# Side chains at a minibinder interface with an archaeal FmdE domain

The starting design was a helical minibinder of 94 residues, set against an archaeal formylmethanofuran dehydrogenase subunit E (FmdE) domain-containing protein.

Target sequence: MDHQEGKCRYTGMDKEYTIEDLAAFHGHLGPYIVLGYMIGRYARKNLCSDPFQMKAEVFCQDKPPQSCLADGVQIGSGCTLGKRNIRIVPSNEIRCHFAAGERELVIIPRPIAFTSESGKEHDLLIEQLAEKMYRMADTDLFTADLRPDWDHG

Starting binder: GHHLSAEEIVDELIRRFQPSDDISVPVIFTLFAAKYRREVREGGEDLTSPEDLRRIFREMMEEQREFIESFFSEEELEEAERQFEAFVEALAQQ

Computed backbone of the complex, before any changes:
């Protein structure tokens, strides 16, 4: 809690990542890394702002494209493979579970399903959709169930 | 012009609509372009009339209805429809 007082300049930094930052980390821009970023950012703001005190479980298919969700969750939440506080849980249904002490947050994204051919149009479409998702409100992207609910709004 | 190939129609549509404050129109148009290329590949390159383009657009909107309704507001969809029709009308005038 107070280990951040005084002289550490880099502990507890909170940065908004741009689309370019996400793409540079991931190697391209797609819907799942952006969705994961938005989900992870939500968890950091609403469940636990200290990523050393939070644990994340990403339920998804354990292969691309769905597993790209975990890259986004790492960036947004600060739960990372190196800190051993994030993991993929193989699942046919996508959801993200966060825990901090006795508090829990369950996030269920809205489905991303469309029909497209491979090739230029598909690659352009996933990039455009990712950019749209980055600009959307959280309530348009996923539902969130925070427990126990100490915010009555 | 009015003699654009199917590929030129797609290229013109994509070139015409760049990302802006409203990214929704480009997404809708790219969905159209993907369906249009499928139709041309399967049905032949003579699908270039305004009526063909309008039909394919309506079919794309219906095929993608669940996705579109979850990610786009009515205002966004109305704007995309207006811009698509303007695009078709501009092609017909060439």

Every structure and effect described here came from computational prediction, and none was measured.

Binder helix 2 lay along a target helix. Its Ile23 and Ser24 met target Lys132, its Val27, Thr30 and Leu31 covered target Leu124, Leu125 and Gln128, and its Arg37 and Arg41 formed salt bridges with target Glu121 and Glu117. From helix 3, binder Gln64, Phe67 and Phe71 reached the loop around target Phe114 and the nearby Leu129, Met133 and Met136. Binder Glu76, in helix 4, paired with target Lys132.

All changes were made in the binder. Each mutant was built on the best design so far, called the reference, and compared with it.

## The acidic patch and the aromatic contacts

Carrying D22S, S24T, A34S and R37H, the binder was predicted to bind far worse than the reference. The model could not place it reliably. Binder Asp22 had made no steady contact, but Ser24 had hydrogen-bonded to target Lys132, and Ala34 and Arg37 had rested against target Glu121. Histidine is shorter than arginine and mostly neutral, so a lost salt bridge was one possible cause among several.

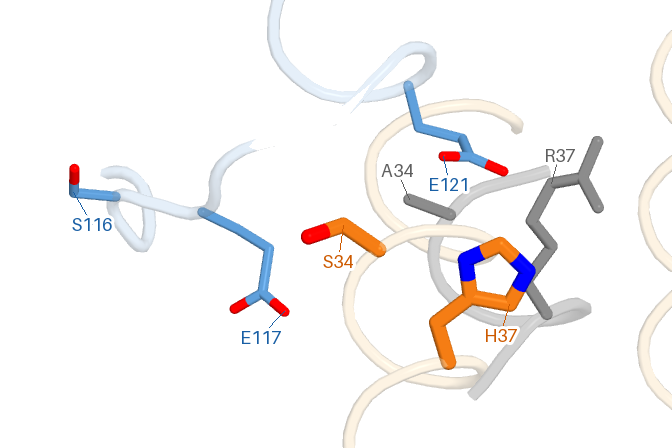
A34S and R37H near target Ser116, Glu117 and Glu121, with old side chains gray, new ones orange and target residues blue. Each close-up shows one of several predicted models, with close polar atoms joined by dashes; the discussion ignores those that don't recur across predictions.

With R38V and F67M, the predicted interaction was essentially unaffected. Binder Val38 touched target Glu117 as the arginine had, while Met67 kept target Phe114 and exchanged Leu129 for Ala113. A flexible, nonpolar methionine could apparently stand in for the ring. With no gain, the reference stayed as it was.

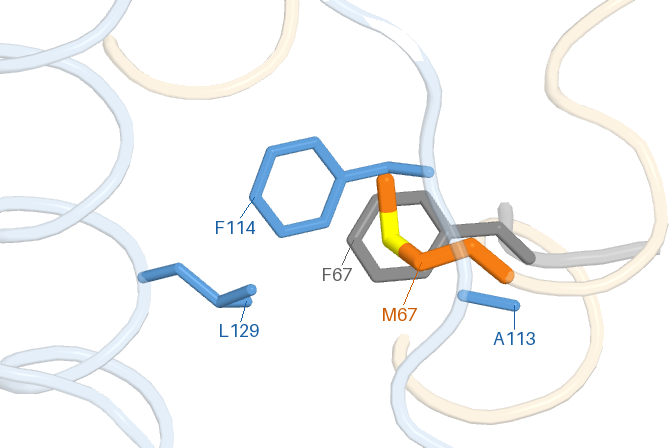
F67M beside target Ala113, Phe114 and Leu129.

The verdict on R37F with R41F was much weaker predicted binding. No dependable arrangement of the complex emerged. Both arginines had formed salt bridges, with target Glu121 and Glu117 respectively, and phenylalanine offers a carboxylate no countercharge. This acidic patch seemed to need positive partners.

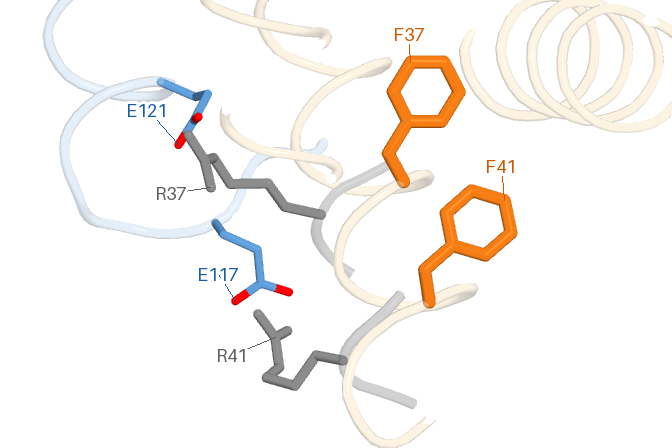
R37F and R41F, laid onto the earlier design's pose, with target Glu117 and Glu121.

Per the model, S20G, A34G, F71Y and E76L together probably impaired recognition severely. The binder's position became uncertain. Its Ser20 had only grazed target Arg135, but Ala34 had touched target Glu121, Phe71 had occupied the hydrophobic patch around target Met133, and Glu76 had paired with target Lys132. Glycine also tends to loosen a helix, so the blame could not be assigned.

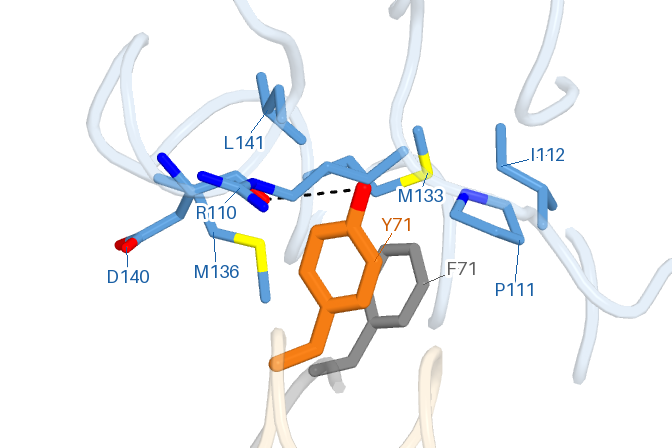
F71Y among target Arg110, Pro111, Ile112, Met133, Met136, Asp140 and Leu141.

## The flank of helix 2

Carrying P26F, the binder was expected to bind far worse. Its Pro26 had only brushed target Gln128, whereas the phenylalanine leaned on both Gln128 and Leu124. Binder Val27 shifted from target Gln128 to Leu125, and Ile23 and Thr30 lost target Glu131 and Leu124 respectively. The ring seemed to win its contacts by displacing its neighbours.

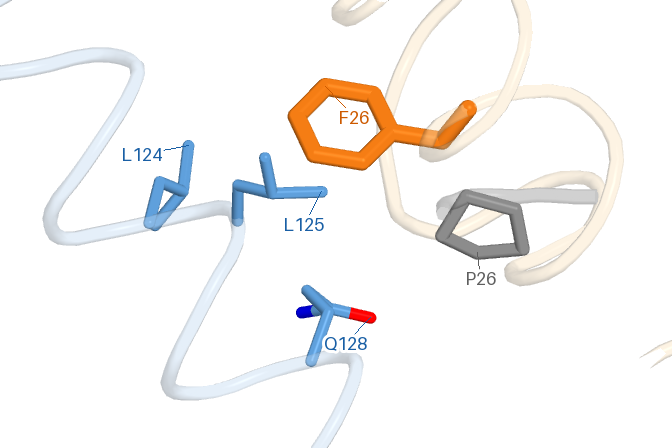
P26F next to target Leu124, Leu125 and Gln128.

Under A33H, the modelled interaction was disfavoured. Binder Ala33 had scarcely reached target Glu121. The histidine pressed against it, and binder Thr30 and Arg37 lost their packing there. Again, a larger side chain at the edge appeared to crowd out useful contacts.

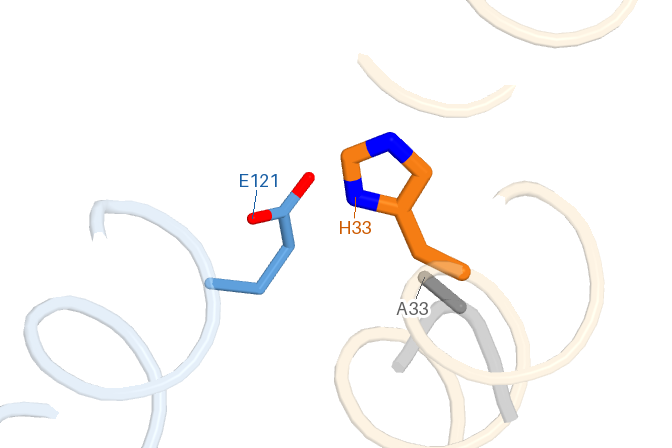
A33H beside target Glu121.

## Around target Gln128 and Lys132

For E76M, the prediction was a large drop in binding. The model no longer settled on a binding mode. Methionine is about as long as glutamate but uncharged, which suggested that the salt bridge from binder Glu76 to target Lys132 helped to fix the complex.

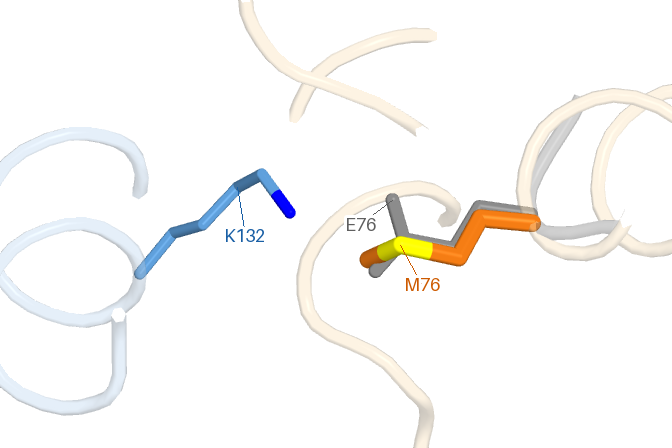
E76M, laid onto the earlier design's pose, with target Lys132.

According to the model, D21E, I23R, V27Y and F71Y probably impaired recognition. Binder Glu21 made no steady contact. Arg23 formed a salt bridge with target Glu131 but came close to the like charge of target Arg135. Binder Tyr27 spread over target Leu125, Gln128 and Leu129, and Tyr71 hydrogen-bonded to the backbone of target Ala113 while losing Met133.

Although some packing appeared elsewhere, binder Ser24 and Gln64 lost their hydrogen bonds and Arg41 its salt bridge. The bulkier set may have pushed the binder off its polar anchors.

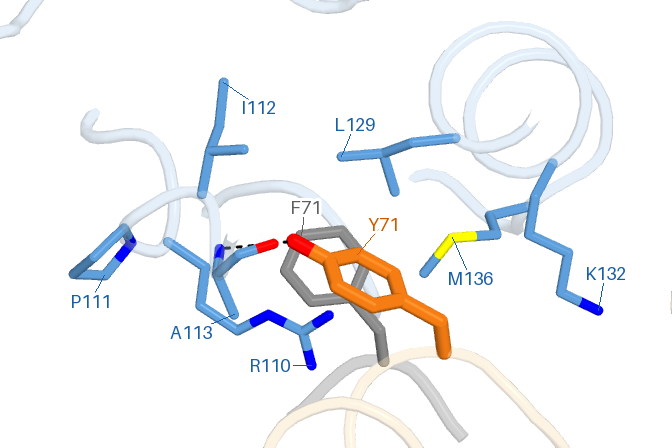
F71Y with target Arg110, Pro111, Ile112, Ala113, Leu129, Lys132 and Met136.

With T30S, the binder was predicted to bind far worse than the reference. Its placement could not be trusted. Binder Thr30 had hydrogen-bonded to target Gln128 while fitting against Glu121, Leu124 and Leu125. Serine keeps the hydroxyl and lacks only a methyl group, so that small piece of nonpolar surface probably mattered greatly.

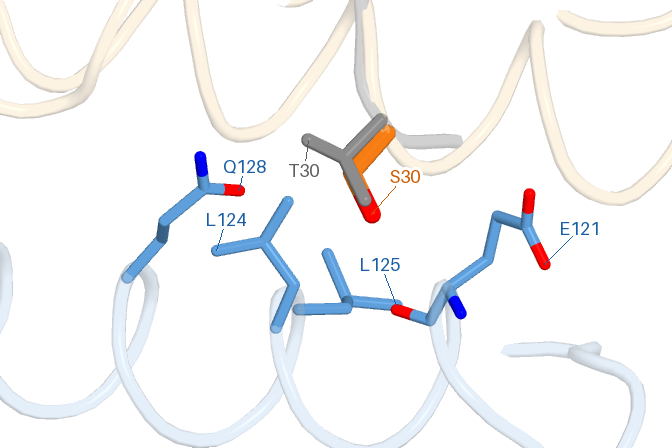
T30S, laid onto the earlier design's pose, with target Glu121, Leu124, Leu125 and Gln128.

Under S24A, the computed interaction was strongly disfavoured. Here too the model found no convincing complex. Alanine lacks the hydroxyl through which binder Ser24 had bonded to target Lys132, pointing to a need for a hydrogen-bond acceptor at this position.

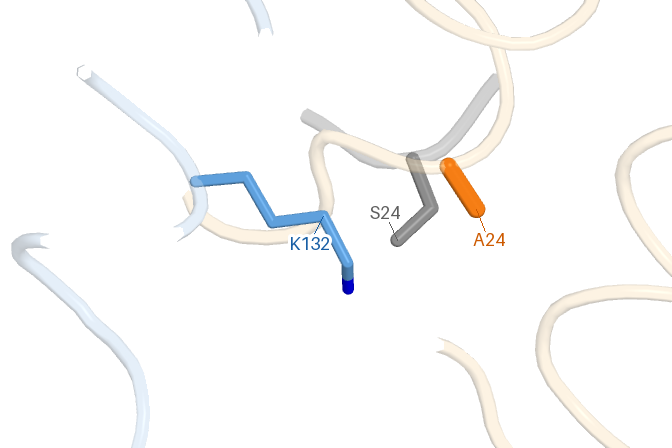
S24A, laid onto the earlier design's pose, with target Lys132.

The result for V27D was far poorer predicted binding. The docking was left unresolved. Binder Val27 had sat against target Gln128, near Leu125 and Leu129, and a carboxylate there would probably have had to shed water in largely nonpolar surroundings.

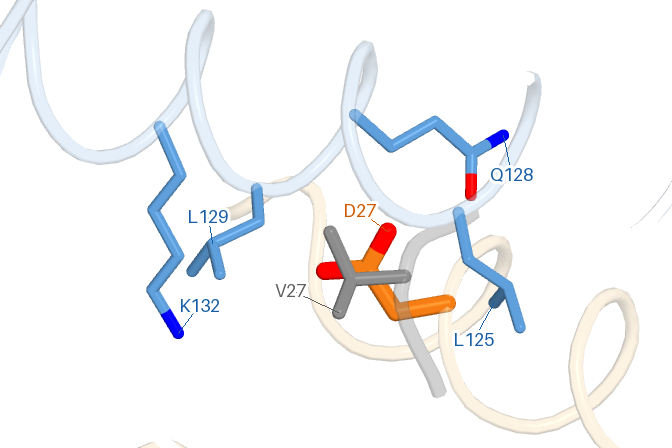
V27D near target Leu125, Gln128, Leu129 and Lys132.

## Along helix 2

Per the model, V27I with A34V probably enhanced recognition. Binder Ile27 kept target Gln128 and also reached Leu129 and Lys132, while Val34 added target Ser116 to its contact with Glu121. Both were modest nonpolar enlargements that may have filled spare room, though their contributions could not be separated. This mutant became the reference.

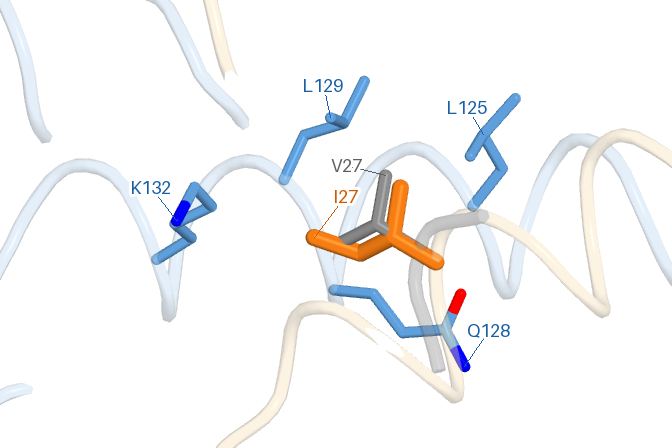
V27I among target Leu125, Gln128, Leu129 and Lys132.

Carrying P26K, the binder was predicted to bind better than the new reference. The lysine, like the proline, only skimmed target Gln128, and the one new contact lay far off, between binder Glu63 and target Thr115. The contacts did not explain the gain. Lysine may have suited the helix better than proline without intruding as phenylalanine had. The change was carried forward.

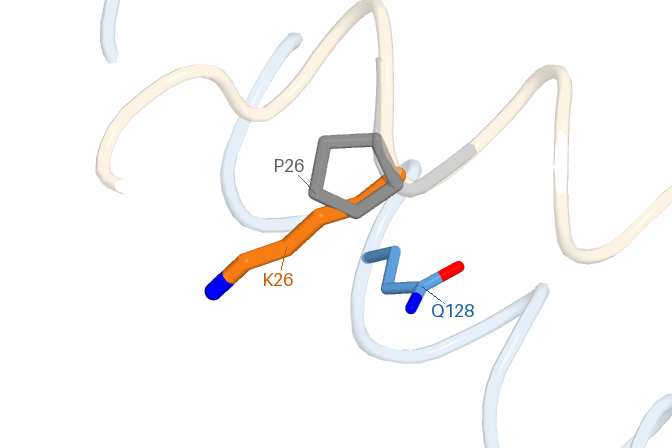
P26K beside target Gln128.

With I14D, V34H, R37N and F72Y, the predicted interaction was disfavoured. Binder Asp14 lost a faint contact with target Leu124, and Tyr72 stayed against target Lys132. Binder His34 hydrogen-bonded to target Glu117 and touched Glu121 and Leu125, but Asn37 had no steady partner. The salt bridges from binder positions 37 and 41 both disappeared, and a neutral hydrogen bond was probably a poor replacement.

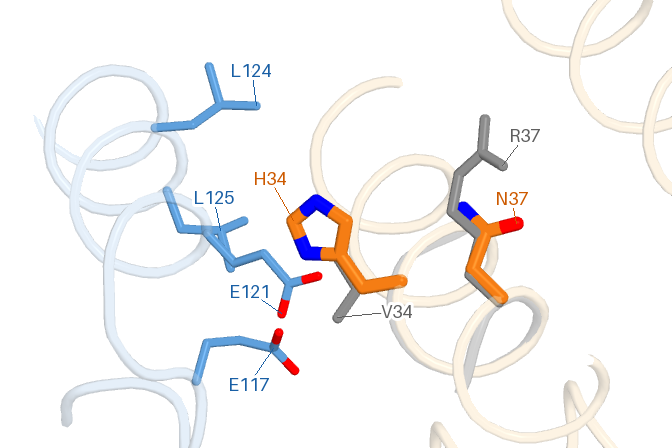
V34H and R37N, with the old binder laid onto the new pose, near target Glu117, Glu121, Leu124 and Leu125.

## Polar positions on helices 2 and 3

For S24N, I27V, R38K and S70N together, the forecast was better binding. Binder Asn24 preserved the hydrogen bond to target Lys132, and Lys38 settled against target Glu117, which the arginine had only grazed in the reference. Binder Val27 gave up target Lys132, and Asn70 loosened the serine's contact with target Arg110. No single change could be credited, but the return to valine showed that Ile27 was dispensable in this setting. This mutant became the reference.

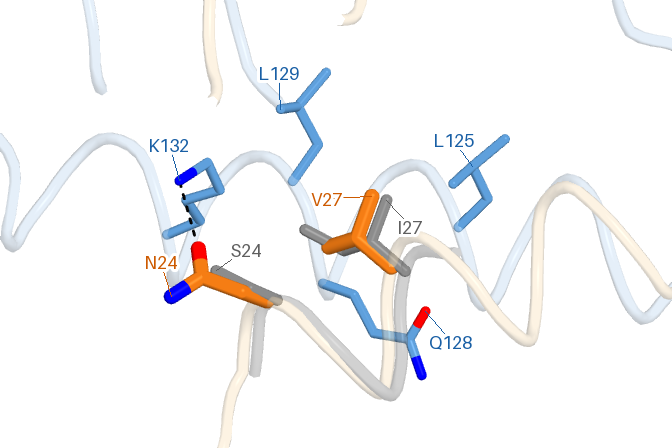
I27V and S24N near target Leu125, Gln128, Leu129 and Lys132.

The model indicated that E63K probably impaired recognition. Binder Glu63 had lain against target Thr115, whereas the lysine found no steady contact, and binder Phe67 lost target Ala113. No salt bridge with the target had been at stake, so the cost may have come from a looser fit of helix 3 against this loop.

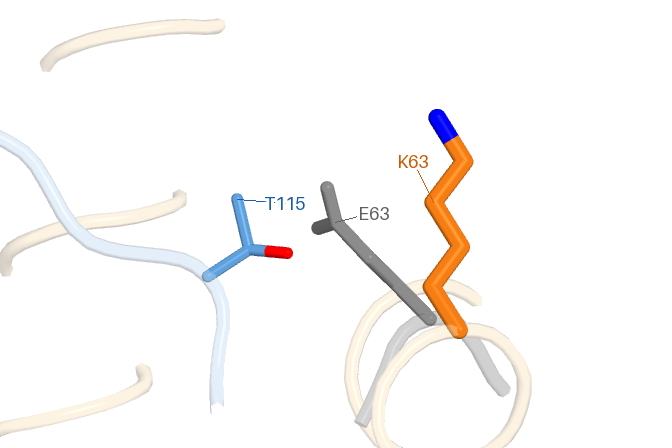
E63K beside target Thr115.

Carrying A33V, R37E, R41E and E69D, the binder was expected to bind far worse. Its Val33 remained marginal and its Asp69 stayed out of contact. Binder Glu37 now faced the like charge of target Glu121, and Glu41 lost target Glu117. Binder Lys38 formed a salt bridge with that glutamate instead, but Thr30 and Val34 each lost some packing. Reversing the charges opposite the acidic patch was the likeliest cause.

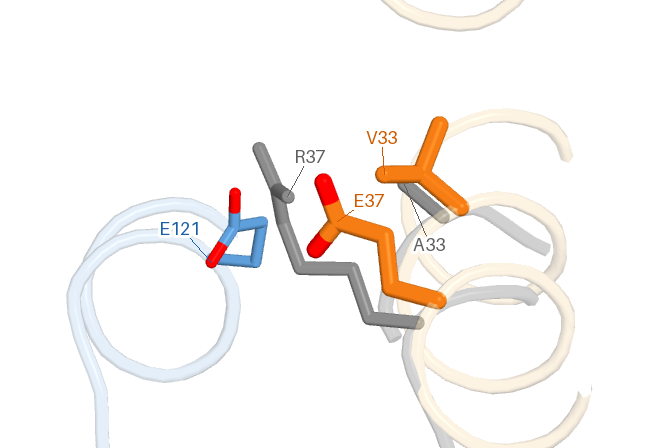
R37E and A33V next to target Glu121.

## The whole interface

The best design overall was the reference produced by S24N, I27V, R38K and S70N. It differed from the start by S24N, P26K, A34V, R38K and S70N, was predicted to bind far better, and had a confidently modelled interface.

Final binder: GHHLSAEEIVDELIRRFQPSDDINVKVIFTLFAVKYRKEVREGGEDLTSPEDLRRIFREMMEEQREFIENFFSEEELEEAERQFEAFVEALAQQ

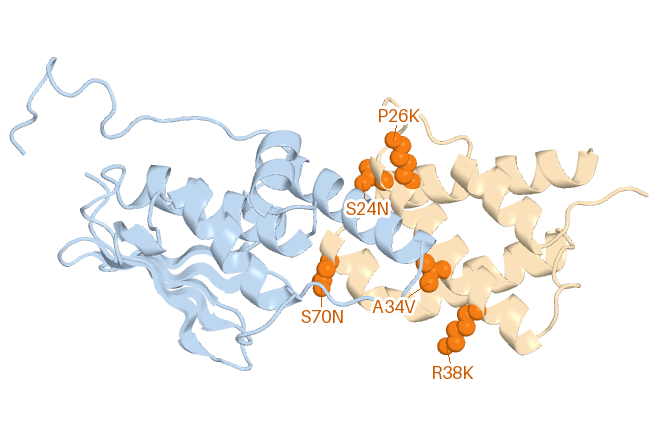
The final complex, with the target pale blue, the binder pale orange and the side chains that differ from the start as orange spheres.

At target Lys132, the predictions favoured a hydrogen-bond acceptor at binder position 24, either serine or asparagine, and a glutamate at 76. Over target Leu124, Leu125 and Gln128, they favoured threonine at binder position 30, with its methyl group, and a compact nonpolar residue at 27. At the acidic patch of target Glu117 and Glu121, the preferred binders kept arginines at 37 and 41, with valine at 34 and lysine at 38, although none of these positions was changed alone.

Along the target loop and methionines, the best design retained binder Glu63, Gln64, Phe67 and Phe71, with methionine apparently tolerated at 67. On the flank of helix 2, lysine was preferred at 26.

The predictions argued against rings at binder positions 26 and 33, aspartate at 27, lysine at 63, acidic or aromatic residues opposite the target's acidic patch, and removal of the polar groups at 24 and 76. Extra contacts tended to accompany better predicted binding only when the existing hydrogen bonds, salt bridges and packing survived.